User: The target is an HNH nuclease domain-containing protein from a marine sediment metagenome.

Target sequence: MARKLKTIRKNCDKLYREIITVRDEGRCQWCQKNTGQAVHHIIPRSKSAVLFHDLLNLILLCTPCHFKYHKDEAAGIYWFETTFSARWEYLHYPICDEWGKKLPRRNIIKSSWKKSDYEEIELSLKEKLAELKG

Starting minibinder: QERLSFREIQEKAAEALAKRAGISPAEARRRLREVIEKVKRGEEFTSEQVKFFIAFVKDMYKVMLEQGALQ

Predicted starting complex, target first:
């Protein structure tokens, strides 16, 4: 029997959280002191649904740093941009036009999401987790 | 040693994608140009264009790291 979309999406959530916890060694990436408690989306879903499951858009934070990022987004952005500059470019300005002018990623729009899209995401996440635990 | 411009990094990523996807460099550049124009105009991508774009920008990310273009 085919699985329901809600179940597939729930599994995707579980998978990316496990991947990020392993990748980030269970440690808050901002303070580097506390145990990681939350997987934070650098670009929120409201700005890009395409990036929601993108592992480069995800980072492990402790609860205090997670709240700090939300309370003072400018400080969080500065920290992330200066610490993970290649990921920052990937998330915001991944391409340029024919004259070398960088173009913002935010203009990528996908409004229709099918069950098969989430099944592809789930498979990709399963493969990545297996690679990390290898 | 030599650092590539952002445009040169993009050309290198397009060549890498063409090789990996089994399409000609000209076809990869054509598809890239189409998605660039949609980004400029804020137009919706098709599902195939989303897949193409994601694969391409991941190649961009890899080339950027290899070239030391970003910290």
């Amino acid at each position: 029997m085919a699985r329901k979309l809600k179940t597939i999406r729930k599994n995707c959530d579980k998978l990316y959280r496990e991947i990020i916890t392993v990748r980030d060694e269970g440690r808050c990436q901002w303070c580097q002191k506390n145990t990681g408690q939350a997987v934070h989306h650098i670009i929120p879903r409201s700005k890009s649904a395409v990036l929601f499951h993108d592992l480069l858009n995800l980072i492990l934070l402790c609860t205090p740093c997670h709240f700090k990022y939300h309370k003072d987004e400018a400080a969080g952005i500065y920290w992330f941009e200066t610490t993970f500059s290649a990921r920052w470019e990937y998330l915001h300005y991944p391409i340029c036009d024919e004259w070398g002018k960088k173009l913002p990623r935010r203009n990528i729009i996908k409004s229709s999401w099918k069950k098969s899209d989430y099944e592809e995401i789930e498979l990709s996440l399963k493969e990545k987790l297996a690679e990390l635990k290898g | 040693q030599e650092r590539l411009s952002f445009r040169e990094i993009q050309e290198k990523a397009a060549e890498a994608l063409a090789k990996r996807a089994g399409i000609s460099p000209a076809e990869a550049r054509r598809r890239l140009r189409e998605v660039i124009e949609k980004v400029k105009r804020g137009e919706e991508f098709t599902s195939e264009q989303v897949k193409f774009f994601i694969a391409f920008v991941k190649d961009m990310y890899k080339v950027m790291l290899e070239q030391g273009a970003l910290q």

Advisor: All structures and effects described here are computed, and none is measured.

User: What does V39P/F56H do to the binder?

Advisor: Predicted affinity is far lower. Binder V39 lies against target L103 and hydrogen-bonds through its backbone to N107, while binder F56 rests on target I95. The mutant has no reliable pose. Proline may disrupt helix 2, and histidine may be too polar beside I95, but their effects cannot be separated.

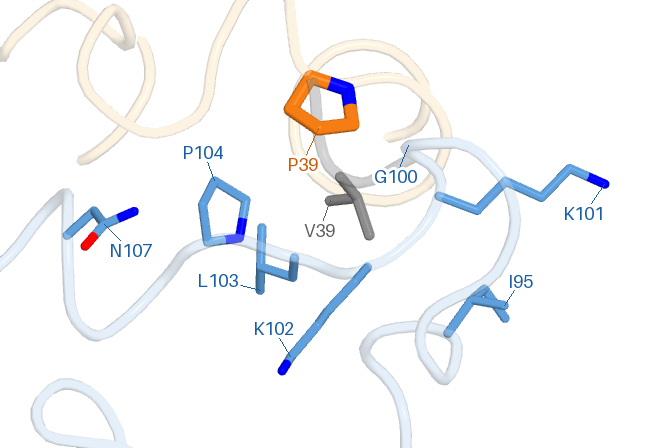
V39P near target I95, L103 and N107, with the old side chain gray, the new one orange and target residues blue. Throughout, dashed lines are the polar contacts of just the one model drawn; the discussion ignores those that don't recur across predictions.

User: What about M60Y/Q71R?

Advisor: Predicted binding is reduced. Tyrosine in helix 3 packs against target P94, which methionine only grazes. At the binder's C-terminus, however, arginine lacks the backbone hydrogen bonds that Q71 makes with target S85 and A86. That loss may outweigh the added packing.

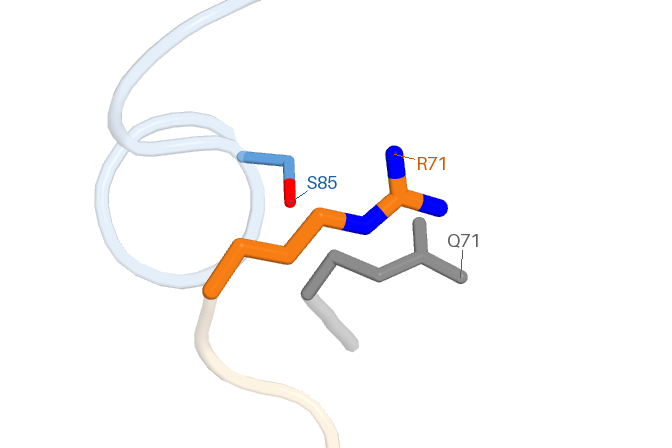
Q71R beside target S85, with the old binder overlaid on the new pose.

User: And Q10N/L65W?

Advisor: The predicted effect is strongly negative, and no dependable pose emerges. Binder Q10, in helix 1, touches target I95 and hydrogen-bonds to the C96 backbone; binder L65 meets target A86. Asparagine may be too short, or tryptophan too bulky.

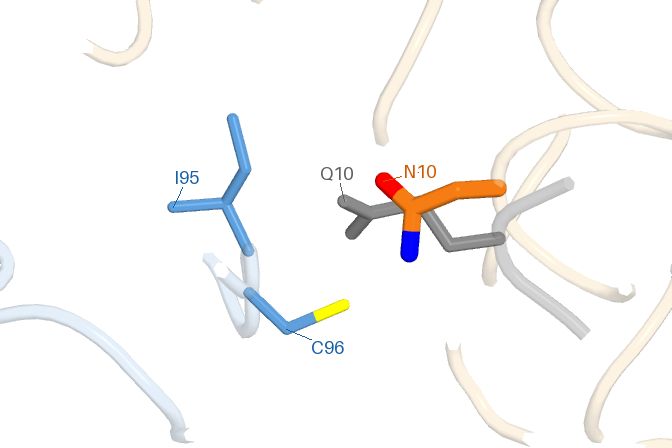
Q10N with target I95 and C96.

User: How does M60Y fare as part of M60Y/M64G?

Advisor: Predicted affinity is lower. The tyrosine now lies on target Y90, glycine makes no lasting contact, and binder F53 and I54 lose packing on target I95 and V50. Glycine could loosen helix 3, though M60Y, never tested alone, remains a suspect too.

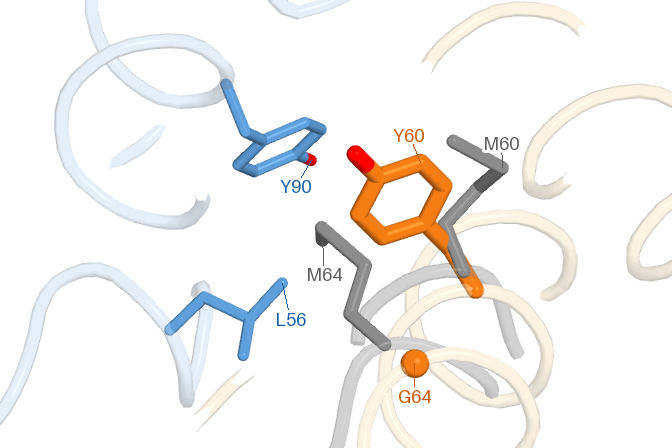
M60Y/M64G near target L56 and Y90, with the old binder overlaid on the new pose.

User: What happens with F6L?

Advisor: Predicted binding is improved, making this the baseline. Leucine in helix 1 keeps phenylalanine's contacts with target P94, C96 and K102, but gives up I95. Binder S47 gains a hydrogen bond to target D117, and binder F53 reaches target Y93, although V39 loses contacts. A smaller hydrophobic side chain may let helix 3 settle better.

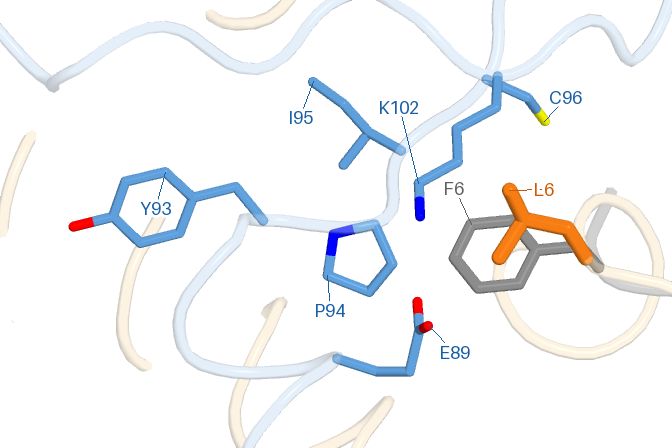
F6L among target P94, I95, C96 and K102.

User: What does E44D/S47A do on that baseline?

Advisor: It greatly reduces predicted binding. In the binder's loop, aspartate still touches target I109 but loses glutamate's hydrogen bonds to S111. Alanine lacks the hydroxyl that links binder S47 to target K110 and D117. Together, the mutations probably weaken the anchoring around the start of helix 3.

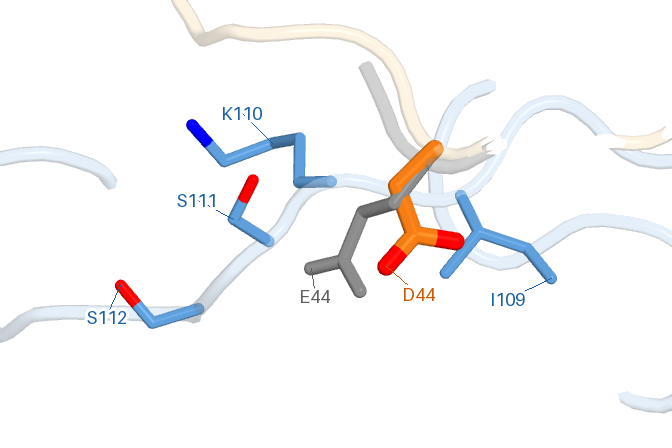
E44D beside target I109, K110, S111 and S112.

User: And Y61F, in helix 3?

Advisor: The predicted effect is negative. Phenylalanine packs against target L56, A86, R87 and Y90 just as tyrosine does, so local contacts offer no explanation. Farther away, binder E44 and F45 lose contacts with target I109 and S111.

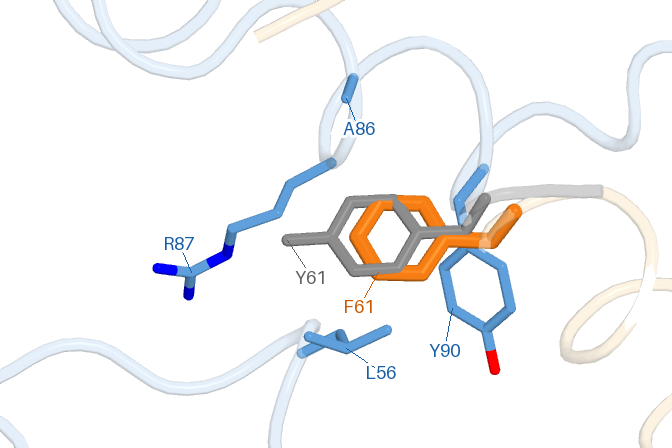
Y61F with target L56, A86, R87 and Y90.

User: How about K51R/V57K?

Advisor: Predicted affinity is higher, and both mutations enter the baseline. Arginine loses binder K51's salt bridge to target E120. Lysine at 57 trades valine's packing on target Y90 and Y93 for a salt bridge to D54 and a hydrogen bond to Y90. That charge pairing is a plausible cause, but neither mutation is isolated, and the whole pose shifts.

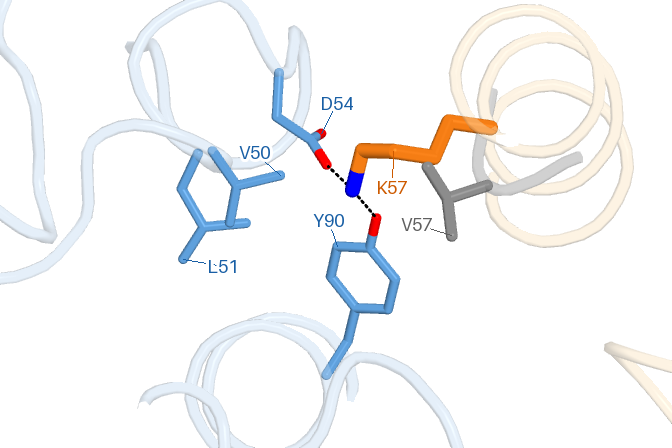
V57K near target D54 and Y90, with the old binder overlaid on the new pose.

User: What does I54Y do from there?

Advisor: Predicted binding is reduced. In the shifted pose, binder I54 nestles against target W113, E120 and I121. Tyrosine leaves that patch for target V50 and H53, hydrogen-bonding to the V50 backbone. The ring is probably too large for the space isoleucine fills.

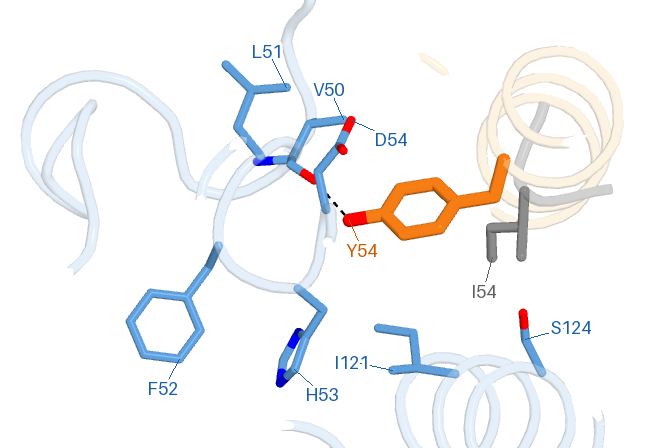
I54Y among target V50, H53 and I121.

User: And Y61E/L70Q?

Advisor: This mutant has lower predicted affinity. Binder Y61 now hydrogen-bonds to target R23 and packs against L55, L56 and K128. Glutamate keeps the leucine contacts and forms a salt bridge with K128, but misses R23. Glutamine also loses binder L70's packing on R23. The new charge pair apparently cannot make up for these losses.

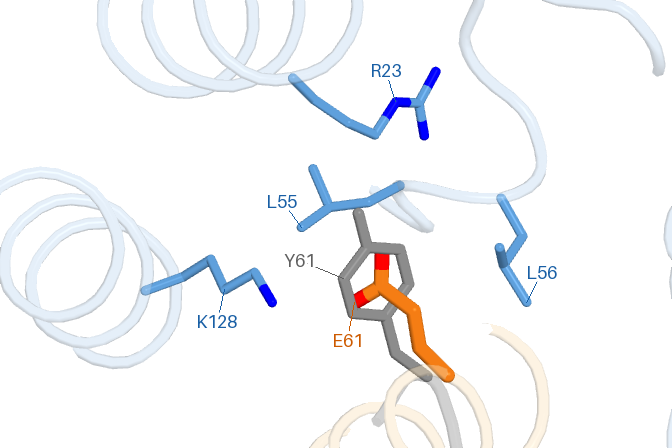
Y61E with target R23, L55, L56 and K128.

User: What about R3L, near the N-terminus?

Advisor: Its predicted effect is negative. Binder R3 only brushes target S85 and A86, and leucine finds no stable partner. Binder Y61 loses its hydrogen bond to target R23, but the contacts leave the reason unclear.

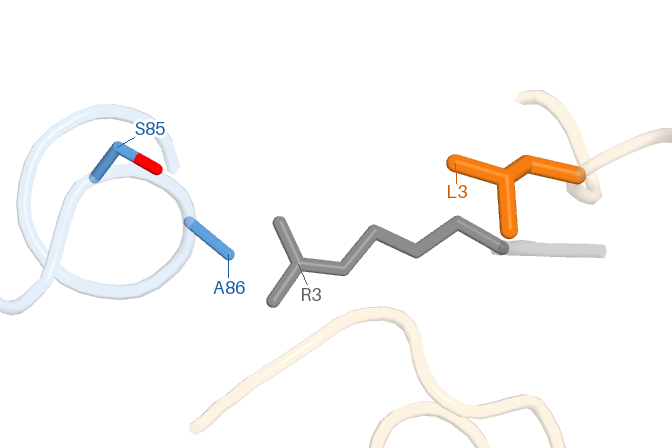
R3L near target S85 and A86.

User: And K62R?

Advisor: Predicted binding is essentially unchanged, so the baseline keeps lysine, which has no persistent target contact. Arginine forms a salt bridge from helix 3 to target E131 but also approaches the positively charged K128. Attraction and repulsion may cancel.

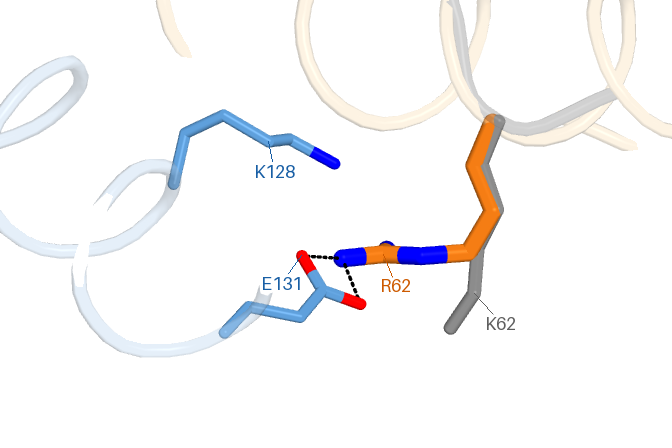
K62R with target K128 and E131.

User: What does Y61F do in the shifted pose?

Advisor: Predicted affinity is lower here too. Without the hydroxyl, the hydrogen bond to target R23 disappears, and the ring keeps L56 but loses L55 and K128. The hydroxyl may position the ring in this pose, though that does not explain the earlier result.

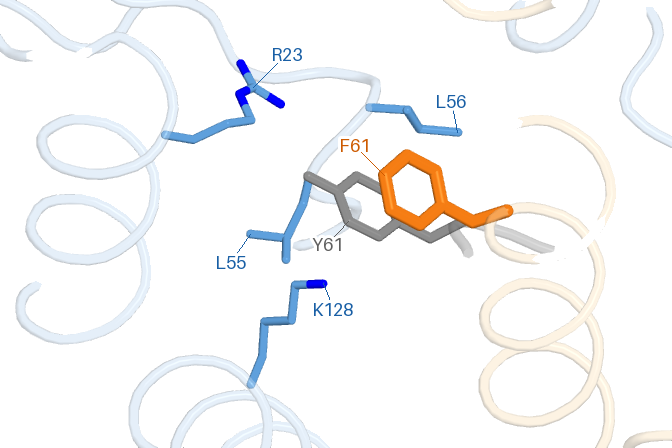
Y61F with target R23, L55, L56 and K128.

User: How does I36A/E44V fare?

Advisor: Predicted binding is improved, and this becomes the baseline. Alanine in helix 2 retains isoleucine's contacts with target I95 and D97, while binder L32 and R33 now reach target I95 and E98. Valine packs against target I109, which glutamate only skims, and S112. The like-charge encounter between binder E37 and target E98 disappears, as does binder K40's salt bridge to E98. A closer helix and a more hydrophobic loop could each contribute.

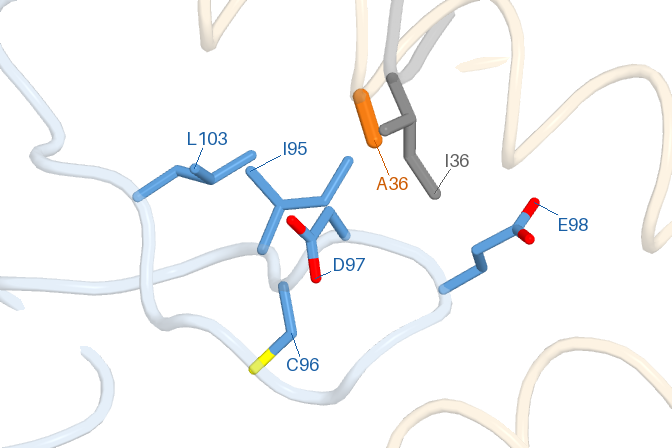
I36A beside target I95, D97 and E98.

User: What about L70I?

Advisor: Predicted affinity is much lower. In the binder's tail, leucine packs against target R23 and R87; isoleucine keeps R87 but swaps R23 for L56. Binder V50 and I54 also lose target D117. Branching nearer the backbone may fit poorly, suggesting that shape matters beyond hydrophobicity.

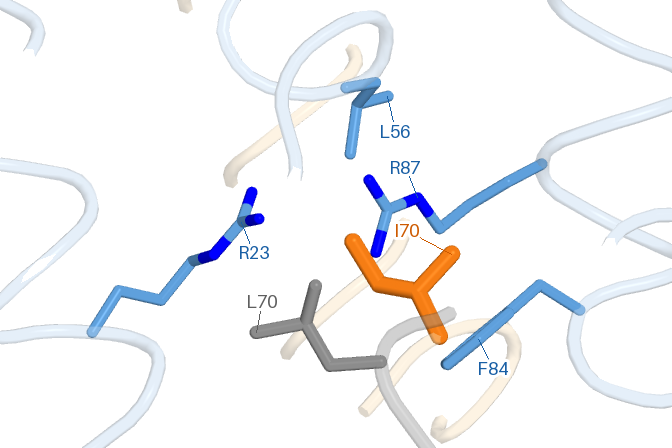
L70I among target R23, L56 and R87.

User: And its neighbor, A69I?

Advisor: The predicted effect is strongly negative. Alanine sits against target R87, whereas isoleucine contacts A86 instead. Binder L6 and A36 also lose target Y90 and I95. The extra bulk may push the tail aside and tilt the binder.

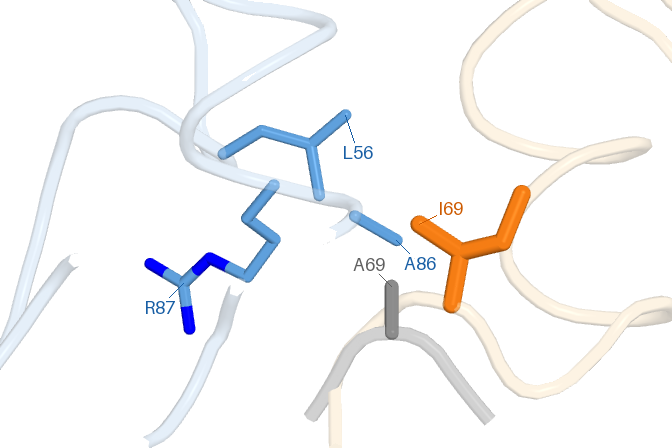
A69I near target L56, A86 and R87.

User: Which design is best overall?

Advisor: F6L/I36A/E44V/K51R/V57K, with far higher predicted affinity than the starting binder.

Final sequence: QERLSLREIQEKAAEALAKRAGISPAEARRRLREVAEKVKRGEVFTSEQVRFFIAFKKDMYKVMLEQGALQ

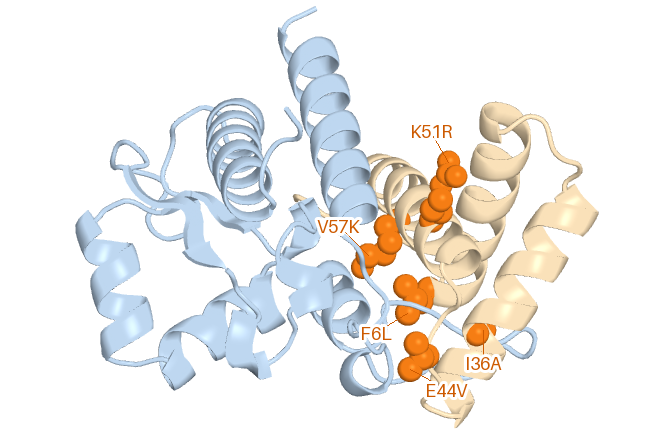
The final complex, with the target pale blue, the binder pale orange and the mutated side chains as orange spheres.

User: What does this target want from a binder?

Advisor: The predictions favor compact hydrophobic side chains along the target's Y90 to C96 stretch, with leucine at binder position 6 and, less certainly, alanine at 36. Binder Q10 hydrogen-bonds to the target's C96 backbone, while binder R33 and K40 pair with target E98 and D97. Binder V39, V44, F45 and F53 cover the area around target I108 and I109.

On helix 3, they favor isoleucine at 54 against target W113 and I121, lysine at 57 opposite target D54, and tyrosine at 61 reaching target R23. The tail does best with a small residue at 69 and leucine at 70, beside target R87.

They argue against tyrosine at 54, phenylalanine at 61, isoleucine at 69 or 70, and leucine at 3. Paired mutations also suggest caution with proline or glycine in helices, and with shortening hydrogen-bonding side chains. An added salt bridge alone does not guarantee higher predicted affinity.